# Side-chain replacements in an antibody Fv against ribosomal protein eL31

Target, large ribosomal subunit protein eL31 from Aeropyrum pernix: MPSEGTWVYVVNLRRVYWGRRTRRAIRAVRMVREFVRRHTKADEVVIDNELNNYIWSRSREKPPARVKIIVSIREEEPEEGGERIRKAVVRLAGRKLRPGRYKG

Starting Fv, with heavy (HC) and light (LC) chains each numbered sequentially: VH: QVQLQQSGPRLVRPSQTLSLTCAISGDSVSSDSAAWSWIRQSPSRGLEWLGRTYYRSDWYNDYAVSVKSRITVNPDTSRNQFTLQLNSVTPEDTALYYCARHDYDSFGYYFDYWGQGTLVTVSS VL: QSALTQPASVSGSPGQSITISCTGTSSDVGSWNYVSWYQQHPDKAPKVLLYEVSNRPSGVSSRFSGSKSGNTASLTISGLQAEDQADYHCSSYTYDSTWVFGGGTKLTVL

Here is the predicted structure of the unmutated complex.
Amino acid sequence: MPSEGTWVYVVNLRRVYWGRRTRRAIRAVRMVREFVRRHTKADEVVIDNELNNYIWSRSREKPPARVKIIVSIREEEPEEGGERIRKAVVRLAGRKLRPGRYKG
Amino acid sequence: QVQLQQSGPRLVRPSQTLSLTCAISGDSVSSDSAAWSWIRQSPSRGLEWLGRTYYRSDWYNDYAVSVKSRITVNPDTSRNQFTLQLNSVTPEDTALYYCARHDYDSFGYYFDYWGQGTLVTVSS
Amino acid sequence: QSALTQPASVSGSPGQSITISCTGTSSDVGSWNYVSWYQQHPDKAPKVLLYEVSNRPSGVSSRFSGSKSGNTASLTISGLQAEDQADYHCSSYTYDSTWVFGGGTKLTVL
């Protein structure tokens, strides 16, 4: 992964349906967060409201089977001293955006 | 080409509700790749984003904290428009009001189309 | 009391370069790359100059450039021209999934 940039991914969420119904939307959001950590090595992942609302839109028991996301990666210096952190900001992608790498 | 055309009264009395309408051509208010905002401008506060409505499998809103208790932004899919309602107005709500679009399909996430602006005066 | 702080005014002579600052917080300019700049001439709606800190939409002159460091974004206009005399606004997305704007900067071309 380049140290900074913007990517579009499609995340498969079907595995949340293997677990308890009442936790599916919560687990879907967690799956997105974990997907982003694995693929970008982010230390911190921030989920935008529009993405969260989309995952919960039908009910906590019926999250979408797939979701397209935009991930923006930045490296930041912490407040005073310390190592730089990788921060991923994740939002819902528009339907026309193709998966892949974008300049950011 | 997307165009936003605003309408609504230009004079509102204090404590009443300000209502404005933004008609959309060249796009759909229910597009799942756009969001529809109201932004106002005053000499004392400059540009101020107020709120938006958008469709993502259902309708959602986000509102600025400063007006959250008084604002509603509603779509009207049959007329392809969206409205602003701001309750309990005071003279400090006097401003030039704009509607605006941002498009999730174009990379960048900025307001790409703006209405012509409506100057609303709140006074008795 | 704008959420983002801009100088109220700047001035420059034709041909010079000027820079307008836009200072926010770690929850907006500091965290998001969704920082935009808008130019506004009298009696007109704002028009985007830059998005995502430094990108120009089609049709915007390369004289306009942008950058960000920490919680501060900057718009630089090189080769000032009379037509650049306008108000300039910055904006940023926030962690609350809202937008904030600066108070605006009036540019006078001397």

All structures and outcomes below were computed predictions, and none was confirmed by experiment.

## Mutant 1

LC Ser31 to Ala and Asn33 to Asp, in CDR-L1, left predicted binding unchanged from the starting design, which remained the reference. Asp33 turned a packing contact with target Arg74 into a salt bridge. Ala31 lost serine's hydrogen bond to target Lys87, but its backbone bonded to Arg74. Gains and losses may have cancelled.

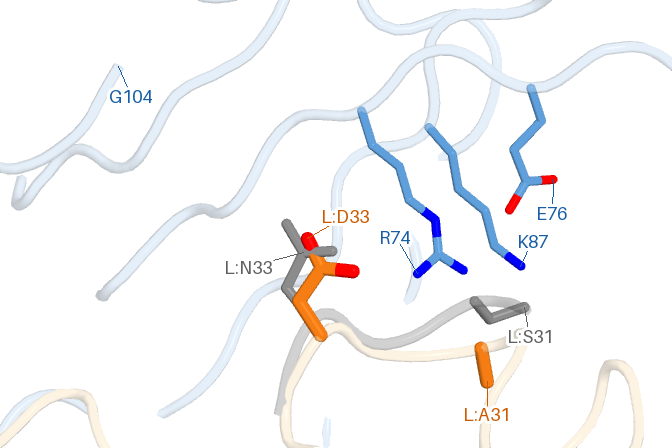
LC Ser31 to Ala and Asn33 to Asp (old side chains gray, new orange), with target Arg74, Glu76 and Lys87 (blue). These views use one predicted model apiece and draw its polar contacts as dashes; the discussion ignores those that don't recur across predictions.

## Mutant 2

HC Ser33 to Asp, with LC Ser31 to Gly and Asn33 to Asp, was predicted to be neutral. CDR-L1 again exchanged its bond to target Lys87 for bonds to target Arg74. HC Asp33 found no lasting partner, and HC Arg52 lost its salt bridge to target Glu50.

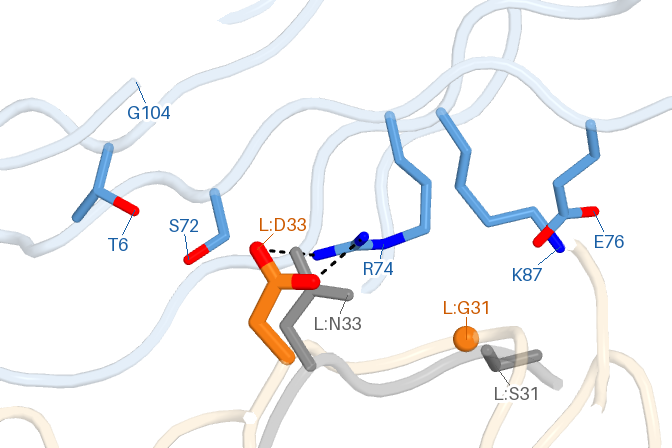
LC Asn33 to Asp and Ser31 to Gly, with target Arg74, Glu76 and Lys87.

## Mutant 3

With LC Ser31 to Gly and Asn55 to Asp, the design ranked level with the reference. LC position 55, previously unengaged, formed a salt bridge with target Lys103, while Gly31 gave up the bond to target Lys87. Again, an added charge pair brought no net gain.

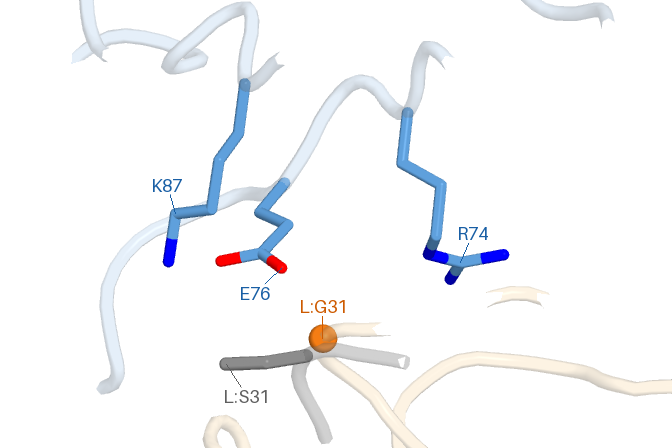
LC Ser31 to Gly, with target Arg74, Glu76 and Lys87.

## Mutant 4

HC Ser106 to Glu, with LC Ser31 to Gly, Asn33 to Asp and Ser36 to Thr, ranked slightly higher and became the reference. Their own contacts did not explain this: Glu106 only grazed target Arg91, Gly31 and Asp33 brushed target Arg74, and Thr36 had no partner. The benefit may have been indirect, since HC Tyr104 gained a backbone hydrogen bond with target Gly94 and LC Tyr95 settled against target Val89.

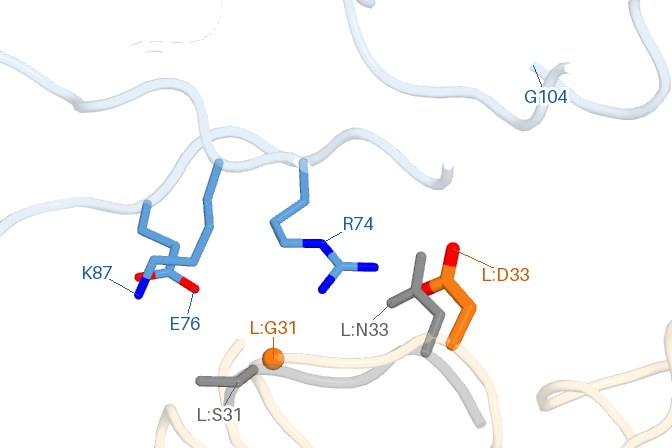
LC Ser31 to Gly and Asn33 to Asp, with target Arg74, Glu76 and Lys87.

## Mutant 5

HC Tyr54 to Lys, with LC Trp32 to Val, Tyr34 to Leu, Tyr93 to His and Tyr95 to Trp, was predicted to weaken binding severely. The original aromatics had rested on target Glu50, Val89, Arg91, Asp48 and Val46, respectively, and the tyrosines had also made hydrogen bonds. The mutant could not be placed reliably, so its contacts were unknown and no single replacement could be blamed.

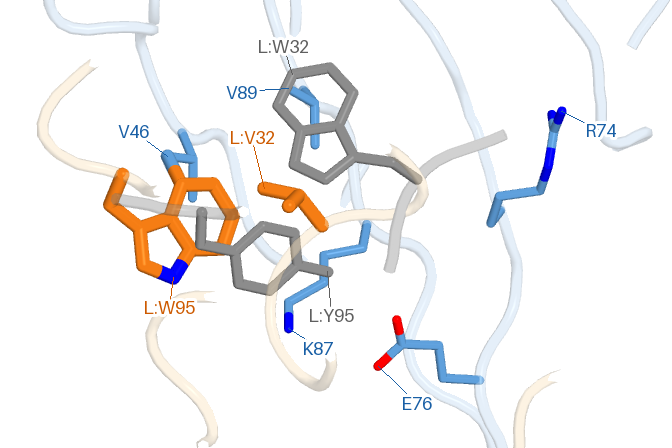
LC Tyr95 to Trp and Trp32 to Val, with target Val46, Lys87 and Val89.

## Mutant 6

HC Arg101 to Lys and Glu106 to Ser, with LC Tyr95 to Trp, slightly reduced predicted binding. Trp95 still covered target Val46 and Val89 but lost tyrosine's contact with target Lys87 and hydrogen bond to target Glu76. Tyrosine may better suit this partly polar patch, although the HC replacements, which had little or no target contact, could have contributed.

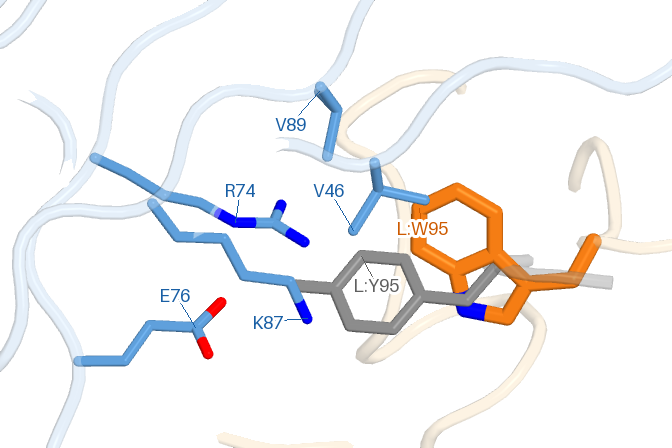
LC Tyr95 to Trp, with target Val46, Glu76, Lys87 and Val89.

## Mutant 7

HC Asp32 to Gln, Tyr60 to Asn and Asp105 to Tyr, with LC Gly31 to Glu and Trp32 to Ile, ranked far lower. The aspartates had engaged target Arg95 and Lys96, Tyr60 had lain against target Asn53 and Ser57, and Trp32 against target Val89. Removing acids from a basic loop while shrinking aromatics was plausibly costly, but the new pose was too uncertain to interpret.

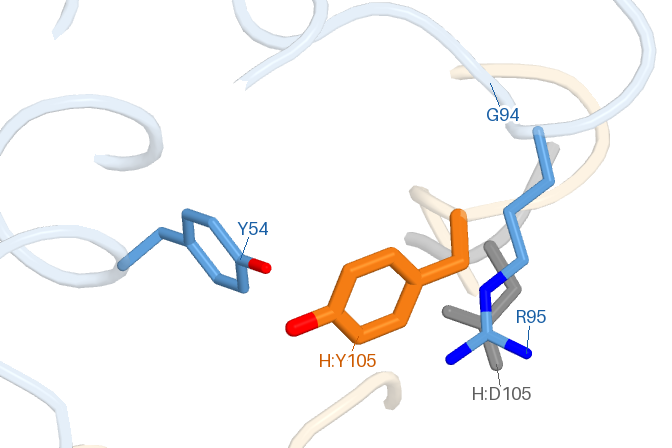
HC Asp105 to Tyr, with the old binder laid onto the new pose and target Tyr54, Gly94 and Arg95 drawn.

## Mutant 8

HC Arg56 to Tyr, Asp58 to Lys and Glu106 to Ser, with LC Glu52 to Tyr and Asp96 to Ser, improved predicted binding and were carried forward. Where LC Glu52 had only skimmed target Lys103, the tyrosine lay against it and hydrogen-bonded to target Thr6 and Ser72, a plausible advantage of a ring bearing a hydroxyl.

HC Tyr56 traded a salt bridge with target Glu50 for packing against target Tyr54, Leu92 and Arg95. HC Lys58 bonded to the backbone of target Ser57, and the HC Ser106 backbone to target Arg91, while LC Ser96 stayed marginal. Individual contributions were not separable.

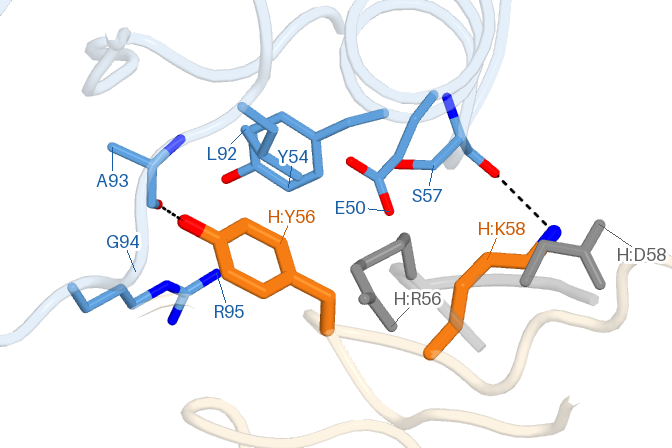
HC Arg56 to Tyr and Asp58 to Lys, with target Glu50, Tyr54, Ser57, Leu92 and Arg95.

## Mutant 9

HC Tyr56 to Arg and LC Ser96 to Tyr were together predicted to be neutral. Arg56 kept the packing against target Tyr54 and Leu92 but lost contact with target Ala93 and Arg95, and Tyr96 made no stable contact. This suggested that Tyr56 had not been essential to the preceding gain.

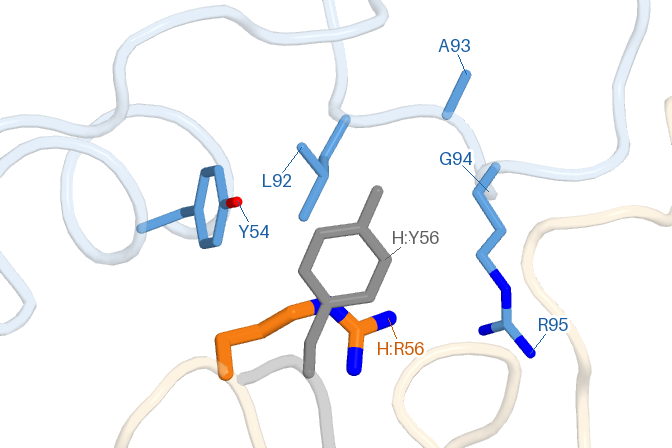
HC Tyr56 to Arg, with target Tyr54, Leu92, Ala93 and Arg95.

## Mutant 10

HC Ser57 to Asp, with LC Tyr52 to Gln, Tyr95 to Thr and Ser96 to Asn, was predicted to impair binding. Gln52 retained only the bond to target Ser72, and the short Thr95 no longer reached target Val46 or Lys87. Asp57 lay against target Tyr54, while target Arg95 lost its bonds to HC positions 57 and 32. Any of these losses could have mattered.

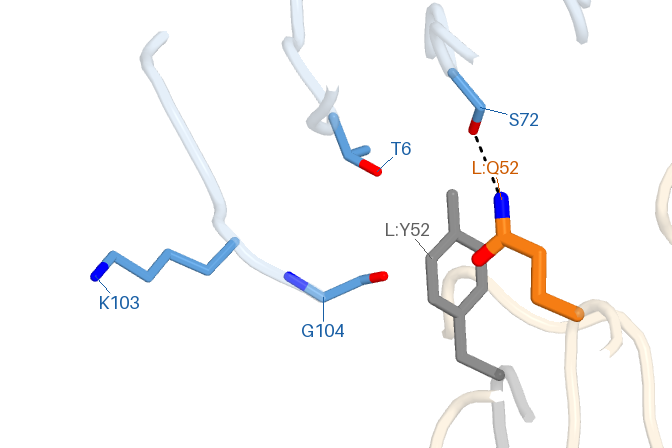
LC Tyr52 to Gln, with target Thr6, Ser72 and Lys103.

## Mutant 11

HC Tyr56 to Arg, Ser57 to Glu, His102 to Glu and Tyr109 to Trp, with LC Arg56 to Lys, were predicted to strengthen binding and gave the new reference. HC Arg56 regained its salt bridge with target Glu50, and HC position 57 moved from target Arg95 to target Ser57 and Arg58, possibly improving the charge match. Trp109 stayed on target Arg91 without tyrosine's bond to Glu50. The other replacements made no steady contact.

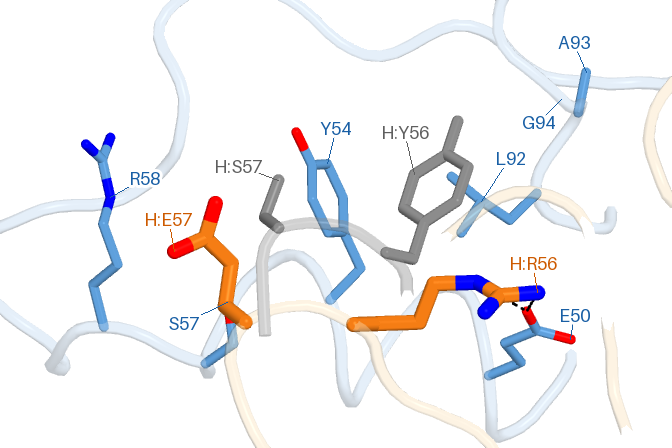
HC Tyr56 to Arg and Ser57 to Glu, with target Glu50, Ser57, Arg58 and Leu92.

## Mutant 12

HC Ser31 to Glu and Glu102 to Gln were predicted to be beneficial and joined the reference. Neither position engaged the target before or after, so the effect was presumably indirect. Elsewhere, HC Glu57 gained a salt bridge with target Arg58, and LC Ser54 and Asn55 hydrogen-bonded to target Lys103.

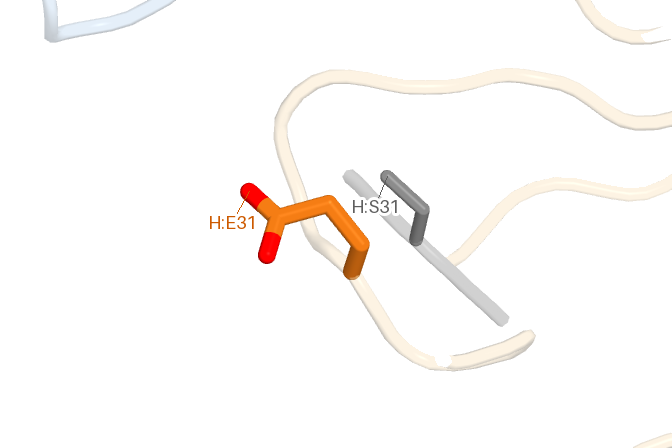
HC Ser31 to Glu, with no target residue close enough to draw.

## Mutant 13

HC Glu31 to Ser with LC Ser91 to Thr ranked slightly lower. Neither site contacted the target, leaving no direct explanation, although CDR-H2 lost some packing against target Tyr54 and Ser57.

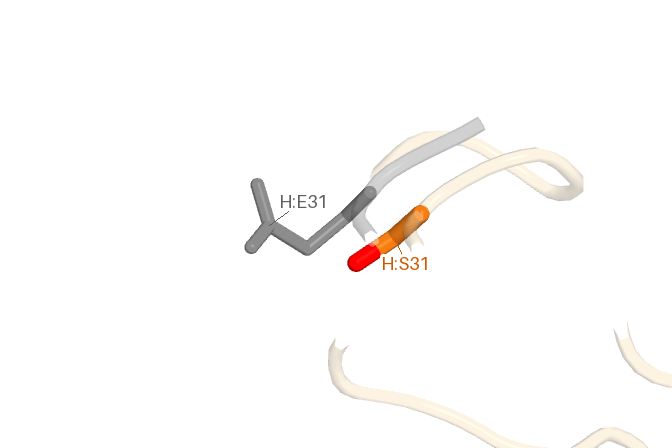
HC Glu31 to Ser, with no target residue close enough to draw.

## Mutant 14

HC Tyr104 to Gln, alone in CDR-H3, was predicted to be deleterious. Glutamine preserved the hydrogen bond to target Glu50, and its backbone bonded to target Arg91, but the packing against Glu50 and the backbone bond with target Gly94 disappeared. The ring therefore appeared to supply a fit that a flexible polar side chain could not.

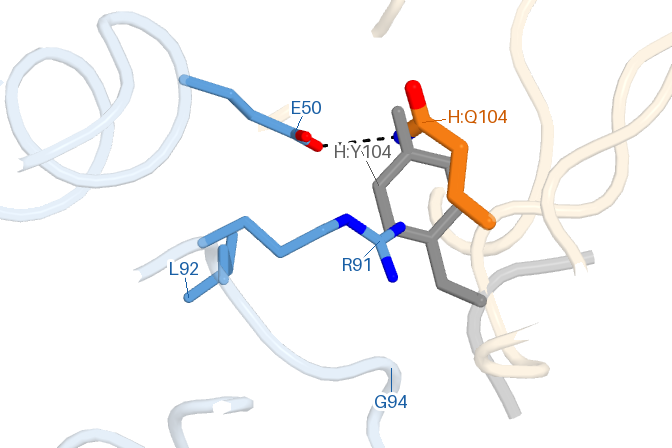
HC Tyr104 to Gln, with target Glu50, Arg91, Leu92 and Gly94.

## Final design

Mutant 12 was the best overall, ranking far higher than the start, with a confidently predicted interface. It carried HC Glu31, Glu57, Lys58, Gln102 and Trp109, and LC Gly31, Asp33, Thr36, Tyr52, Lys56 and Ser96.

Final sequence: VH: QVQLQQSGPRLVRPSQTLSLTCAISGDSVSEDSAAWSWIRQSPSRGLEWLGRTYYREKWYNDYAVSVKSRITVNPDTSRNQFTLQLNSVTPEDTALYYCARQDYDSFGWYFDYWGQGTLVTVSS VL: QSALTQPASVSGSPGQSITISCTGTSSDVGGWDYVTWYQQHPDKAPKVLLYYVSNKPSGVSSRFSGSKSGNTASLTISGLQAEDQADYHCSSYTYSSTWVFGGGTKLTVL

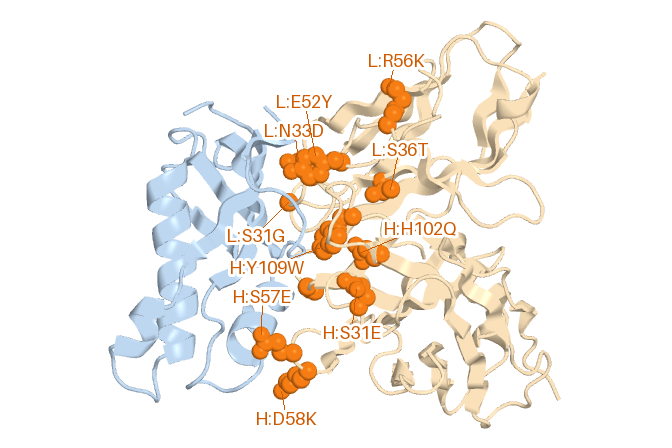
The final complex, with the target pale blue, the binder pale orange and side chains differing from the start as orange spheres.

## What the predictions favored

The predictions favored aromatics that could both pack and hydrogen-bond. HC Tyr104 on target Glu50 was the only one tested alone. Grouped replacements supported HC Tyr60 on target Asn53, LC Tyr52 on target Thr6 and Lys103, and LC Trp32, Tyr34, Tyr93 and Tyr95 across target Val46, Asp48, Val89 and Arg91.

Around these, the best model paired opposite charges: HC Asp32 and Asp105 by target Arg95 and Lys96, HC Glu57 with target Arg58, LC Asp33 with target Arg74, and HC Arg52 and Arg56 with target Glu50. HC position 56 also accepted tyrosine, and new salt bridges did not guarantee a gain. The predictions argued most strongly against replacing several contacting aromatics at once, or shrinking them while removing the acids facing the target's basic loop.